# Side-chain replacements in a nanobody against a Bacillota RNA-binding protein

The target, an RNA-binding protein from Bacillota: MTHELKIQPKYFNDVLMGTKTFEIRKNDRNYKVGDMLILKEWVPGTRVYTGKELARKVTYITDYQQKPGYVVMAIE

The starting binder, a nanobody (VHH): EVQLVESGGGLVQPGRSLTLSCAASGFTFSINPMGWYRQAPGKQRELVAAIKKDVTGDADSVKGRFTISRDNAKNSIYLQMNSLRPEDTALYYCAAPLPGSTGLYWGQGTQVTVSS

Predicted structure:
Amino acid sequence: MTHELKIQPKYFNDVLMGTKTFEIRKNDRNYKVGDMLILKEWVPGTRVYTGKELARKVTYITDYQQKPGYVVMAIE
Amino acid sequence: EVQLVESGGGLVQPGRSLTLSCAASGFTFSINPMGWYRQAPGKQRELVAAIKKDVTGDADSVKGRFTISRDNAKNSIYLQMNSLRPEDTALYYCAAPLPGSTGLYWGQGTQVTVSS
């Protein structure tokens, strides 16, 4: 399954550098290990997509000690 | 051995431009992400621009003023800094995450000072 997600520029840059290897999201999409995330750079102040995106694969999912309905996903 | 060597720093007046260079060796340059970080006195080191292949990003604090580029033939990345402000004063570092390492490799840094 492929999911398109907004990501703010700061986190987009950290994922691009490879220093941020996870995403925390509300699980309103029933994420599964093996799913693909298309992280689309989106600027909250202007509410526009920049046209930049990154693809990452979900390798691990947990809701341990998260707010109800939220998951942490490892990505590569 | 991995080496990252920054150059091009200096003292410039506000509103002027400066180009930083980073020569890299010791790893597969063309596919590896590379970035520019800066550290101002009393502040944490922050990522200001990143590049992997044709994808680039810049921090909000420098949005539209700084452009990162890559020249694979010279194993180098560059940071074009335009419309410099006093708050851009910092030690600028070239950095690379490499396979088999849990951290970033850093250059020694090049000082940029923006002052009247």

The site centred on a helical stretch of the target carrying Phe12, Asn13, Leu16 and Met17. It extended to Gly18 and Thr19 in the following loop, and to a separate segment where Lys52 led into a strand bearing Glu53 and Leu54. Residues are numbered sequentially along each chain, not by an antibody scheme.

In the starting binder, Pro33 of CDR1 and Pro97 of CDR3 rested against target Met17, while Leu104 of CDR3 met target Thr19 and framework Leu47 met target Asn13. CDR2 gathered Ala50, Lys52 and Val55 around target Leu16, and its Thr56 and Asp58 made backbone hydrogen bonds to target Lys52 and Asn13, respectively.

All structures and binding outcomes here were computed predictions, untested by experiment. Each round was compared with the reference, meaning the best design up to that point.

## Round 1: tyrosine in place of Asp58

With tyrosine in place of Asp58 in CDR2, the nanobody was predicted to bind more tightly, and this variant became the reference. The backbone hydrogen bond to target Asn13 persisted, while binder Lys52 stopped packing against target Leu16. No added contact explained the gain. One possibility is that a carboxylate, which is costly to strip of water, was poorly suited to this spot.

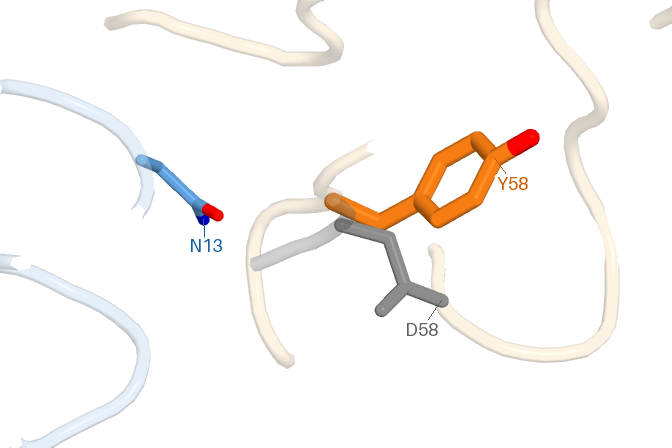
Tyrosine (new side chain, orange) in place of binder Asp58 (old side chain, gray), with target Asn13 in blue. Dashes in these pictures mark polar contacts in a single prediction; some don't hold up in repeat predictions, and the text doesn't count them.

## Round 2: lysine in place of Leu104

Lysine in place of Leu104 in CDR3 was strongly disfavored by the calculation. Leucine had lain against target Thr19, whereas the variant could not be placed reliably on the target. Putting a charge where a branched hydrocarbon had packed probably carried a penalty. Leu104 stayed.

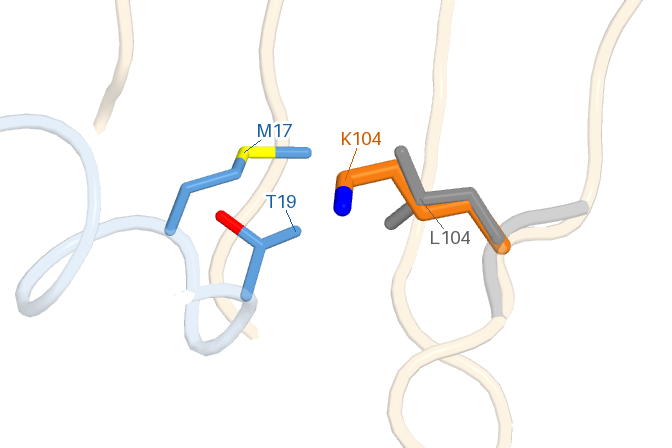
Lysine in place of binder Leu104, laid onto the earlier design's pose beside target Met17 and Thr19.

## Round 3: lysine in place of Tyr58, tyrosine in place of Leu104

Combining lysine in place of Tyr58 with tyrosine in place of Leu104 gave a design expected to be a much weaker binder. The old residues had supplied the backbone bond to target Asn13 and the packing on target Thr19, and no dependable binding geometry emerged for the new pair. Either the added charge or the larger ring could have been responsible, and neither was kept.

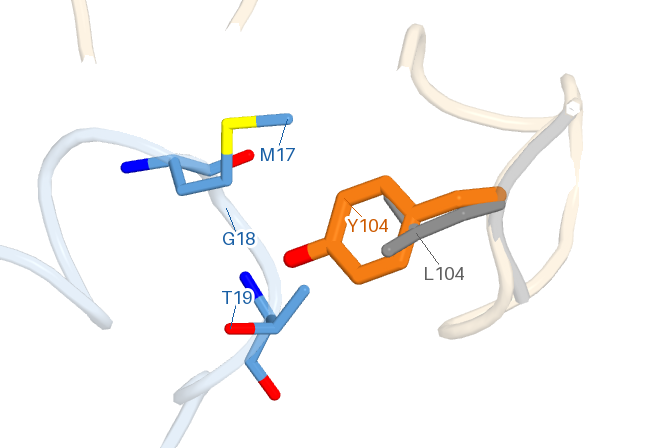
Tyrosine in place of binder Leu104, superimposed on the earlier pose with target Met17, Gly18 and Thr19.

## Round 4: glycine in place of Ile51, leucine in place of Gly57

The modelled interface deteriorated sharply with glycine in place of Ile51 and leucine in place of Gly57, both in CDR2. Ile51 had only grazed target Leu16, and Gly57 had lightly touched target Asn13, Leu16 and Lys52, yet the variant's position became uncertain. Removing isoleucine may have loosened the nanobody's own packing, or leucine may have lacked room. This round could not separate the two, and the reference stood.

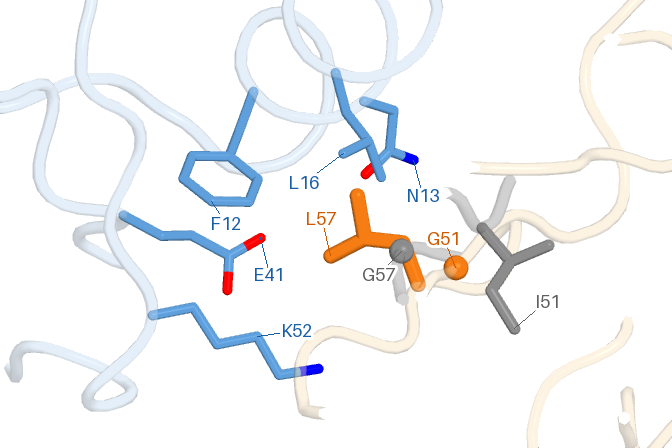
Leucine in place of binder Gly57 and glycine in place of Ile51, with target Phe12, Asn13, Leu16, Glu41 and Lys52.

## Round 5: leucine in place of Met34

Leucine in place of Met34 in CDR1 left predicted binding about the same. Both side chains are hydrophobic and similar in size, and either residue only brushed target Met17. Binder Leu47 lost its packing on that methionine at no evident cost. The reference kept Met34.

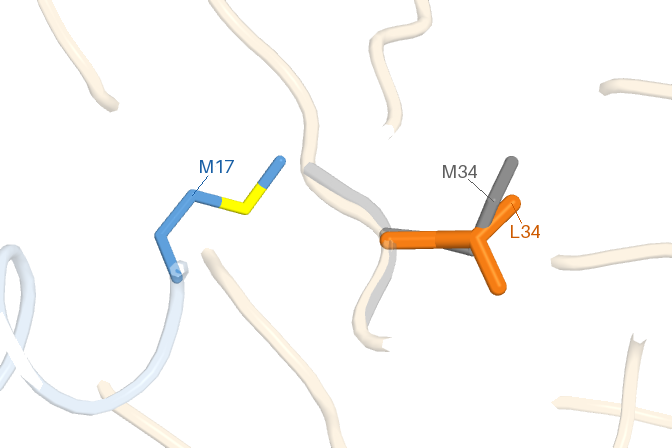
Leucine in place of binder Met34, near target Met17.

## Round 6: phenylalanine in place of Thr56, tryptophan in place of Ala96

A variant with phenylalanine in place of Thr56 in CDR2 and tryptophan in place of Ala96 in CDR3 was predicted to bind far more weakly and was set aside. Thr56 had made the backbone bond to target Lys52, and Ala96 had scarcely reached target Met17. The new complex was too uncertain to interpret. Crowding by a large ring was plausible, but could not be assigned to either position.

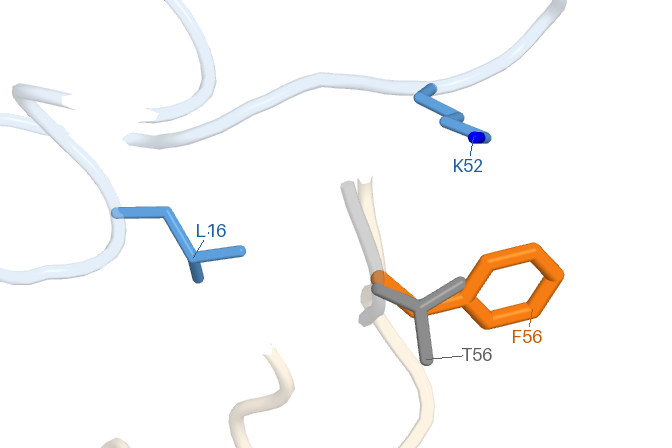
Phenylalanine in place of binder Thr56, with target Leu16 and Lys52.

## Round 7: phenylalanine in place of Pro97

The calculation heavily disfavored phenylalanine in place of Pro97, so the reference was unchanged. This compact CDR3 residue had sat against target Met17, and its replacement left no trustworthy arrangement of the two proteins. A broad, rigid aromatic ring may have been unable to fit beside the end of the target helix.

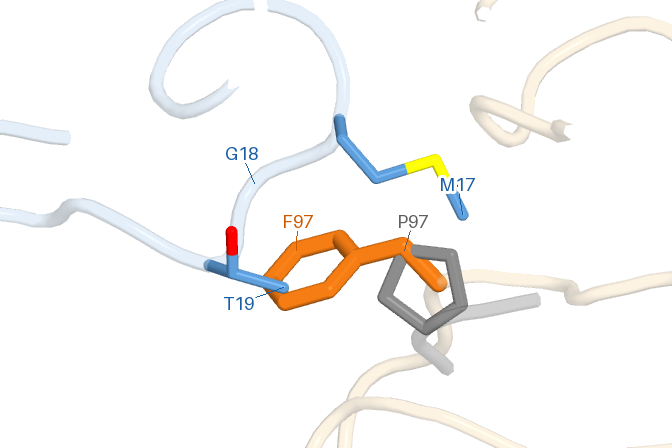
Phenylalanine in place of binder Pro97, overlaid on the earlier pose with target Met17, Gly18 and Thr19.

## Round 8: valine in place of Ala50

The modelled interface improved with valine in place of Ala50 in CDR2. Alanine had packed against target Leu16 and Met17; valine kept both and also reached target Asn13. Binder Lys52 regained its contact with target Leu16 as well. Valine's extra methyl groups probably filled spare room against the helix without pushing the partners apart. Val50 joined Tyr58 in the reference.

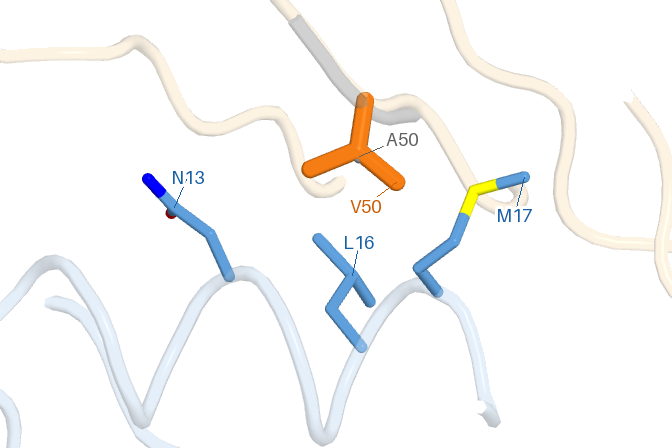
Valine in place of binder Ala50, with target Asn13, Leu16 and Met17.

## Round 9: lysine in place of Gly35

With lysine in place of Gly35 in CDR1, the nanobody was expected to be a far weaker binder. Glycine had made only glancing contact with target Met17, and the variant found no convincing placement. Light contact at a glycine need not mean there is space to fill: the absence of a side chain may have been what left room for the methionine. Gly35 was retained.

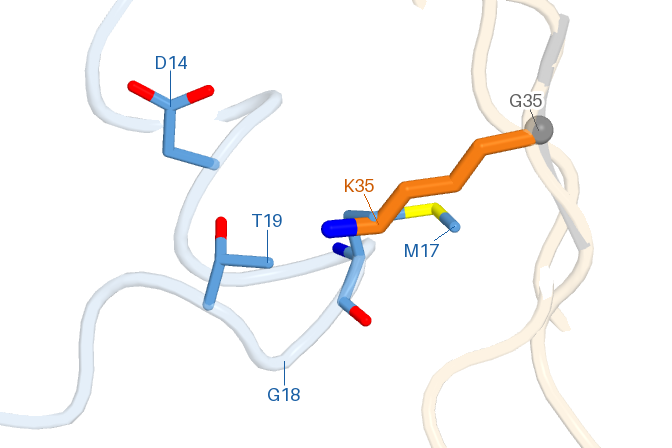
Lysine in place of binder Gly35, laid onto the earlier pose with target Asp14, Met17, Gly18 and Thr19.

## Round 10: leucine in place of Val55, lysine in place of Pro97

Leucine in place of Val55, together with lysine in place of Pro97, produced a design predicted to bind more tightly, and both entered the reference. In CDR2, Leu55 preserved valine's contacts with target Phe12 and Leu16 and extended to target Lys52 and Leu54. In CDR3, Lys97 lay against target Gly18, whereas proline had met target Met17.

The longer leucine plausibly bridged nonpolar surfaces on the helix and strand, while a slender, flexible lysine could bend along the loop as phenylalanine could not. Neither replacement was tried alone, so the gain belonged to the pair.

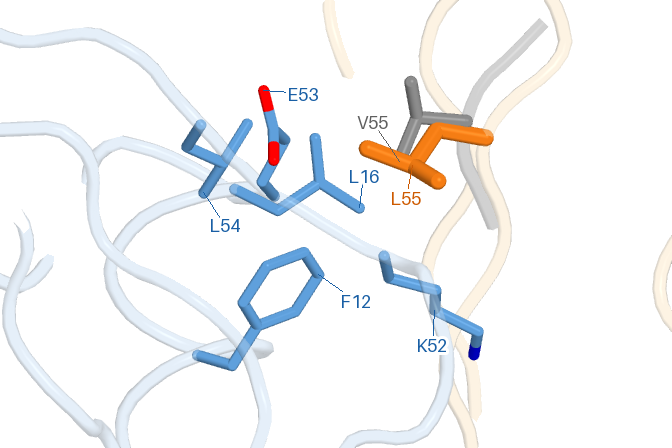
Leucine in place of binder Val55, with target Phe12, Leu16, Lys52, Glu53 and Leu54.

## Round 11: alanine in place of Ser101

Alanine in place of Ser101 in CDR3 made no appreciable difference to the prediction and was not adopted. Neither residue held a steady contact with the target, which suggested that the hydroxyl contributed little there. Binder Leu55 lost its packing against target Phe12 without shifting the outcome.

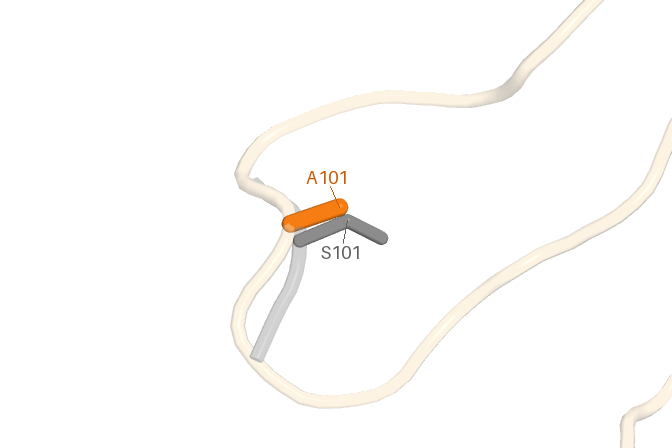
Alanine in place of binder Ser101, with no target residue close enough to be drawn.

## Round 12: phenylalanine in place of Leu55, isoleucine in place of Leu104

Phenylalanine in place of Leu55 and isoleucine in place of Leu104 made the modelled interface deteriorate severely. Leu55 had fitted among target Phe12, Leu16, Lys52 and Leu54, and Leu104 had covered target Met17 and Thr19. The variant had no well-defined binding mode. Both replacements were hydrophobic, so shape probably mattered at one or both positions, whether through ring bulk or branching nearer the backbone. Both leucines stayed.

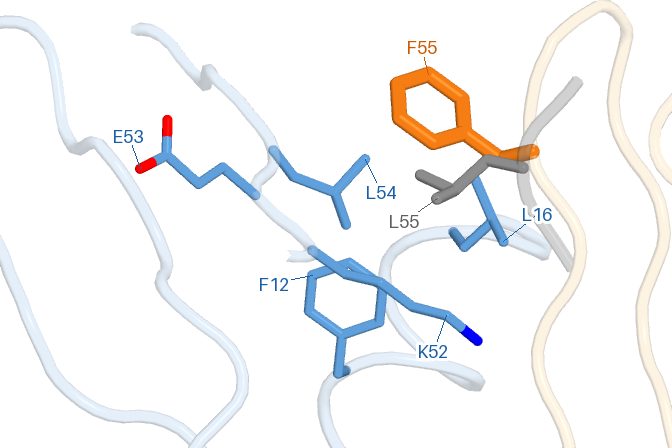
Phenylalanine in place of binder Leu55, with target Phe12, Leu16, Lys52, Glu53 and Leu54.

## Round 13: tyrosine in place of Met34, leucine in place of Gly35

The nanobody was predicted to bind much more weakly with tyrosine in place of Met34 and leucine in place of Gly35, and neither was carried forward. Both original CDR1 residues had just skimmed target Met17; with the larger pair, the complex could not be modelled reliably. This agreed with a shortage of room at position 35, although tyrosine might also have disturbed the fold.

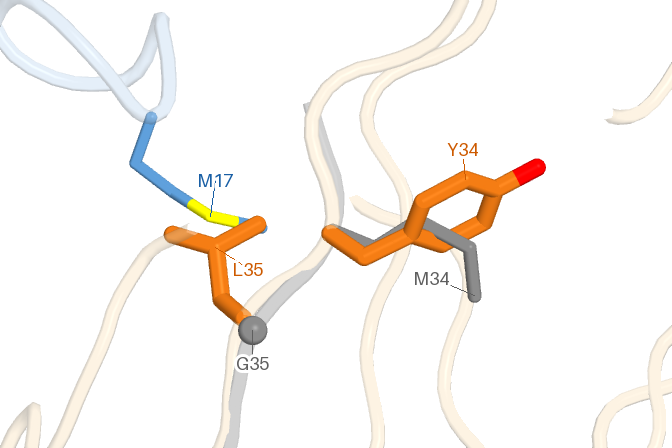
Leucine in place of binder Gly35 and tyrosine in place of Met34, overlaid on the earlier pose beside target Met17.

## Round 14: valine in place of Thr56

Valine in place of Thr56 was neither favored nor disfavored by the calculation. The hydrogen bond to target Lys52 survived, as was reasonable for a backbone interaction when one side chain gave way to another of similar shape. Binder Leu55 again lost its packing on target Phe12. The threonine hydroxyl appeared dispensable, but Thr56 remained in the reference.

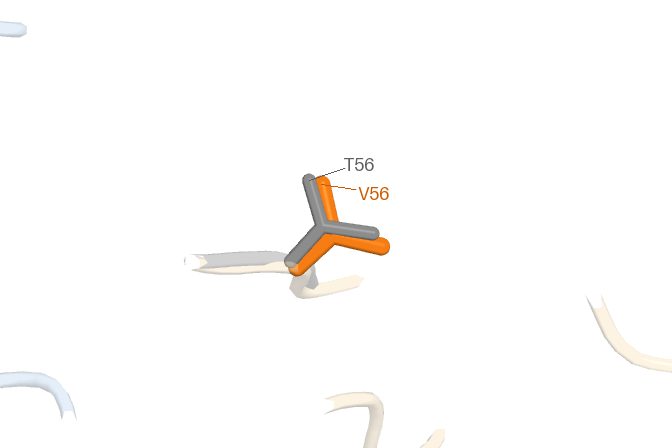
Valine in place of binder Thr56, with no target residue near enough to show.

## Round 15: leucine in place of Gly57

On its own, leucine in place of Gly57 yielded what was expected to be a much weaker binder. Glycine had lightly touched target Asn13 and Lys52, and with leucine no credible pose remained. This replacement could thus do harm without the Ile51 change of round 4. Position 57 lay between the CDR2 residues making backbone bonds to the target, so a side chain may have obstructed their approach or altered the backbone's shape. Gly57 stayed.

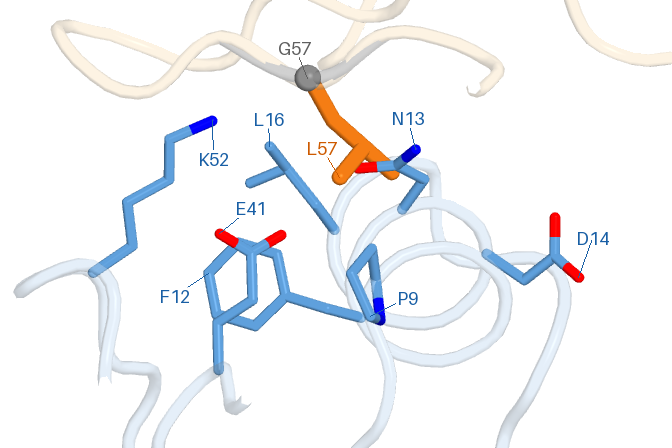
Leucine in place of binder Gly57, laid onto the earlier pose with target Pro9, Phe12, Asn13, Asp14, Leu16, Glu41 and Lys52.

## Round 16: glycine in place of Lys52

Predicted binding was essentially unchanged with glycine in place of the binder's Lys52 in CDR2. Lysine had leaned on target Leu16, which glycine hardly reached. That contact apparently added little, perhaps because binder Val50 and Leu55 also covered the same leucine. The reference kept its lysine.

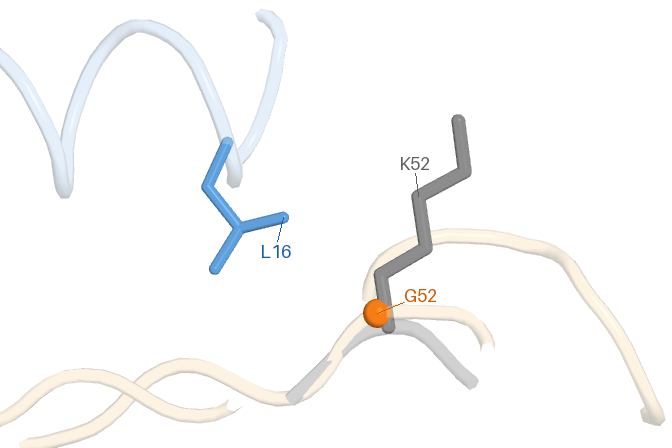
Glycine in place of binder Lys52, near target Leu16.

## Round 17: threonine in place of Tyr58

With threonine in place of Tyr58, the modelled interface held about level, and Tyr58 was retained. Threonine made the backbone bond to target Asn13, just as tyrosine and aspartate had. Since a small neutral residue served about as well as an aromatic one, the gain in round 1 may have owed more to losing aspartate than to adding a ring.

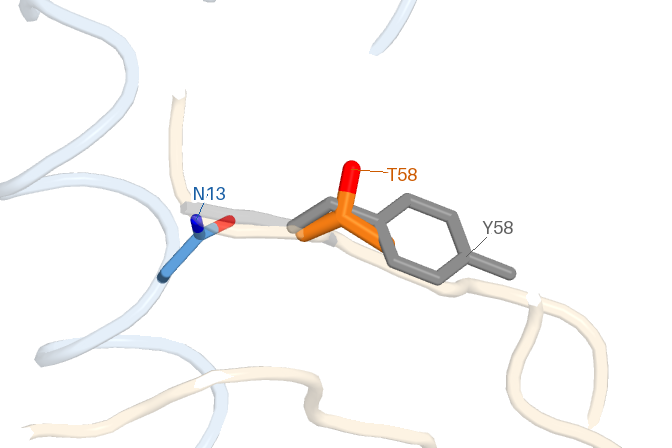
Threonine in place of binder Tyr58, with target Asn13.

## The final design and what the predictions favored

The best design overall came from round 10: EVQLVESGGGLVQPGRSLTLSCAASGFTFSINPMGWYRQAPGKQRELVAVIKKDLTGYADSVKGRFTISRDNAKNSIYLQMNSLRPEDTALYYCAAKLPGSTGLYWGQGTQVTVSS

It differed from the start by Val50, Leu55, Tyr58 and Lys97, had a confidently modelled interface, and was expected to be a far stronger binder.

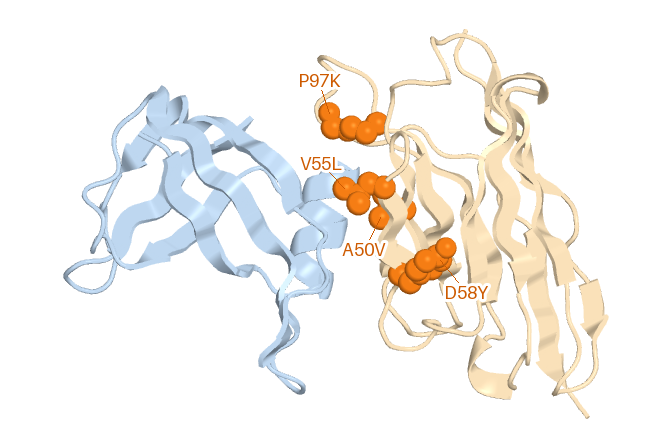
The whole final complex, with the target pale blue, the binder pale orange and side chains that differ from the start as orange spheres.

The predictions favored a closely fitted, nonpolar surface around target Leu16 and Met17. Binder Pro33, Tyr37, Leu47, Val50 and Leu104 surrounded the methionine, with valine preferred to alanine at position 50 and leucine faring best at 104. Leucine at 55, reaching from the target's helix to its strand, was favored jointly with a flexible lysine at 97 beside target Gly18. Binder positions 56 and 58 contributed backbone hydrogen bonds and accepted more than one neutral side chain: threonine or valine at 56, tyrosine or threonine at 58.

The calculations argued for keeping glycine at binder positions 35 and 57, and for avoiding aspartate at 58, phenylalanine at 97 and lysine at 104. Aromatic residues at 34, 55, 56, 96 and 104 appeared only in disfavored pairs, so they remained suspect without being individually implicated. Overall, the predictions favored modest aliphatic growth at existing contacts over large side chains where the binder had been compact.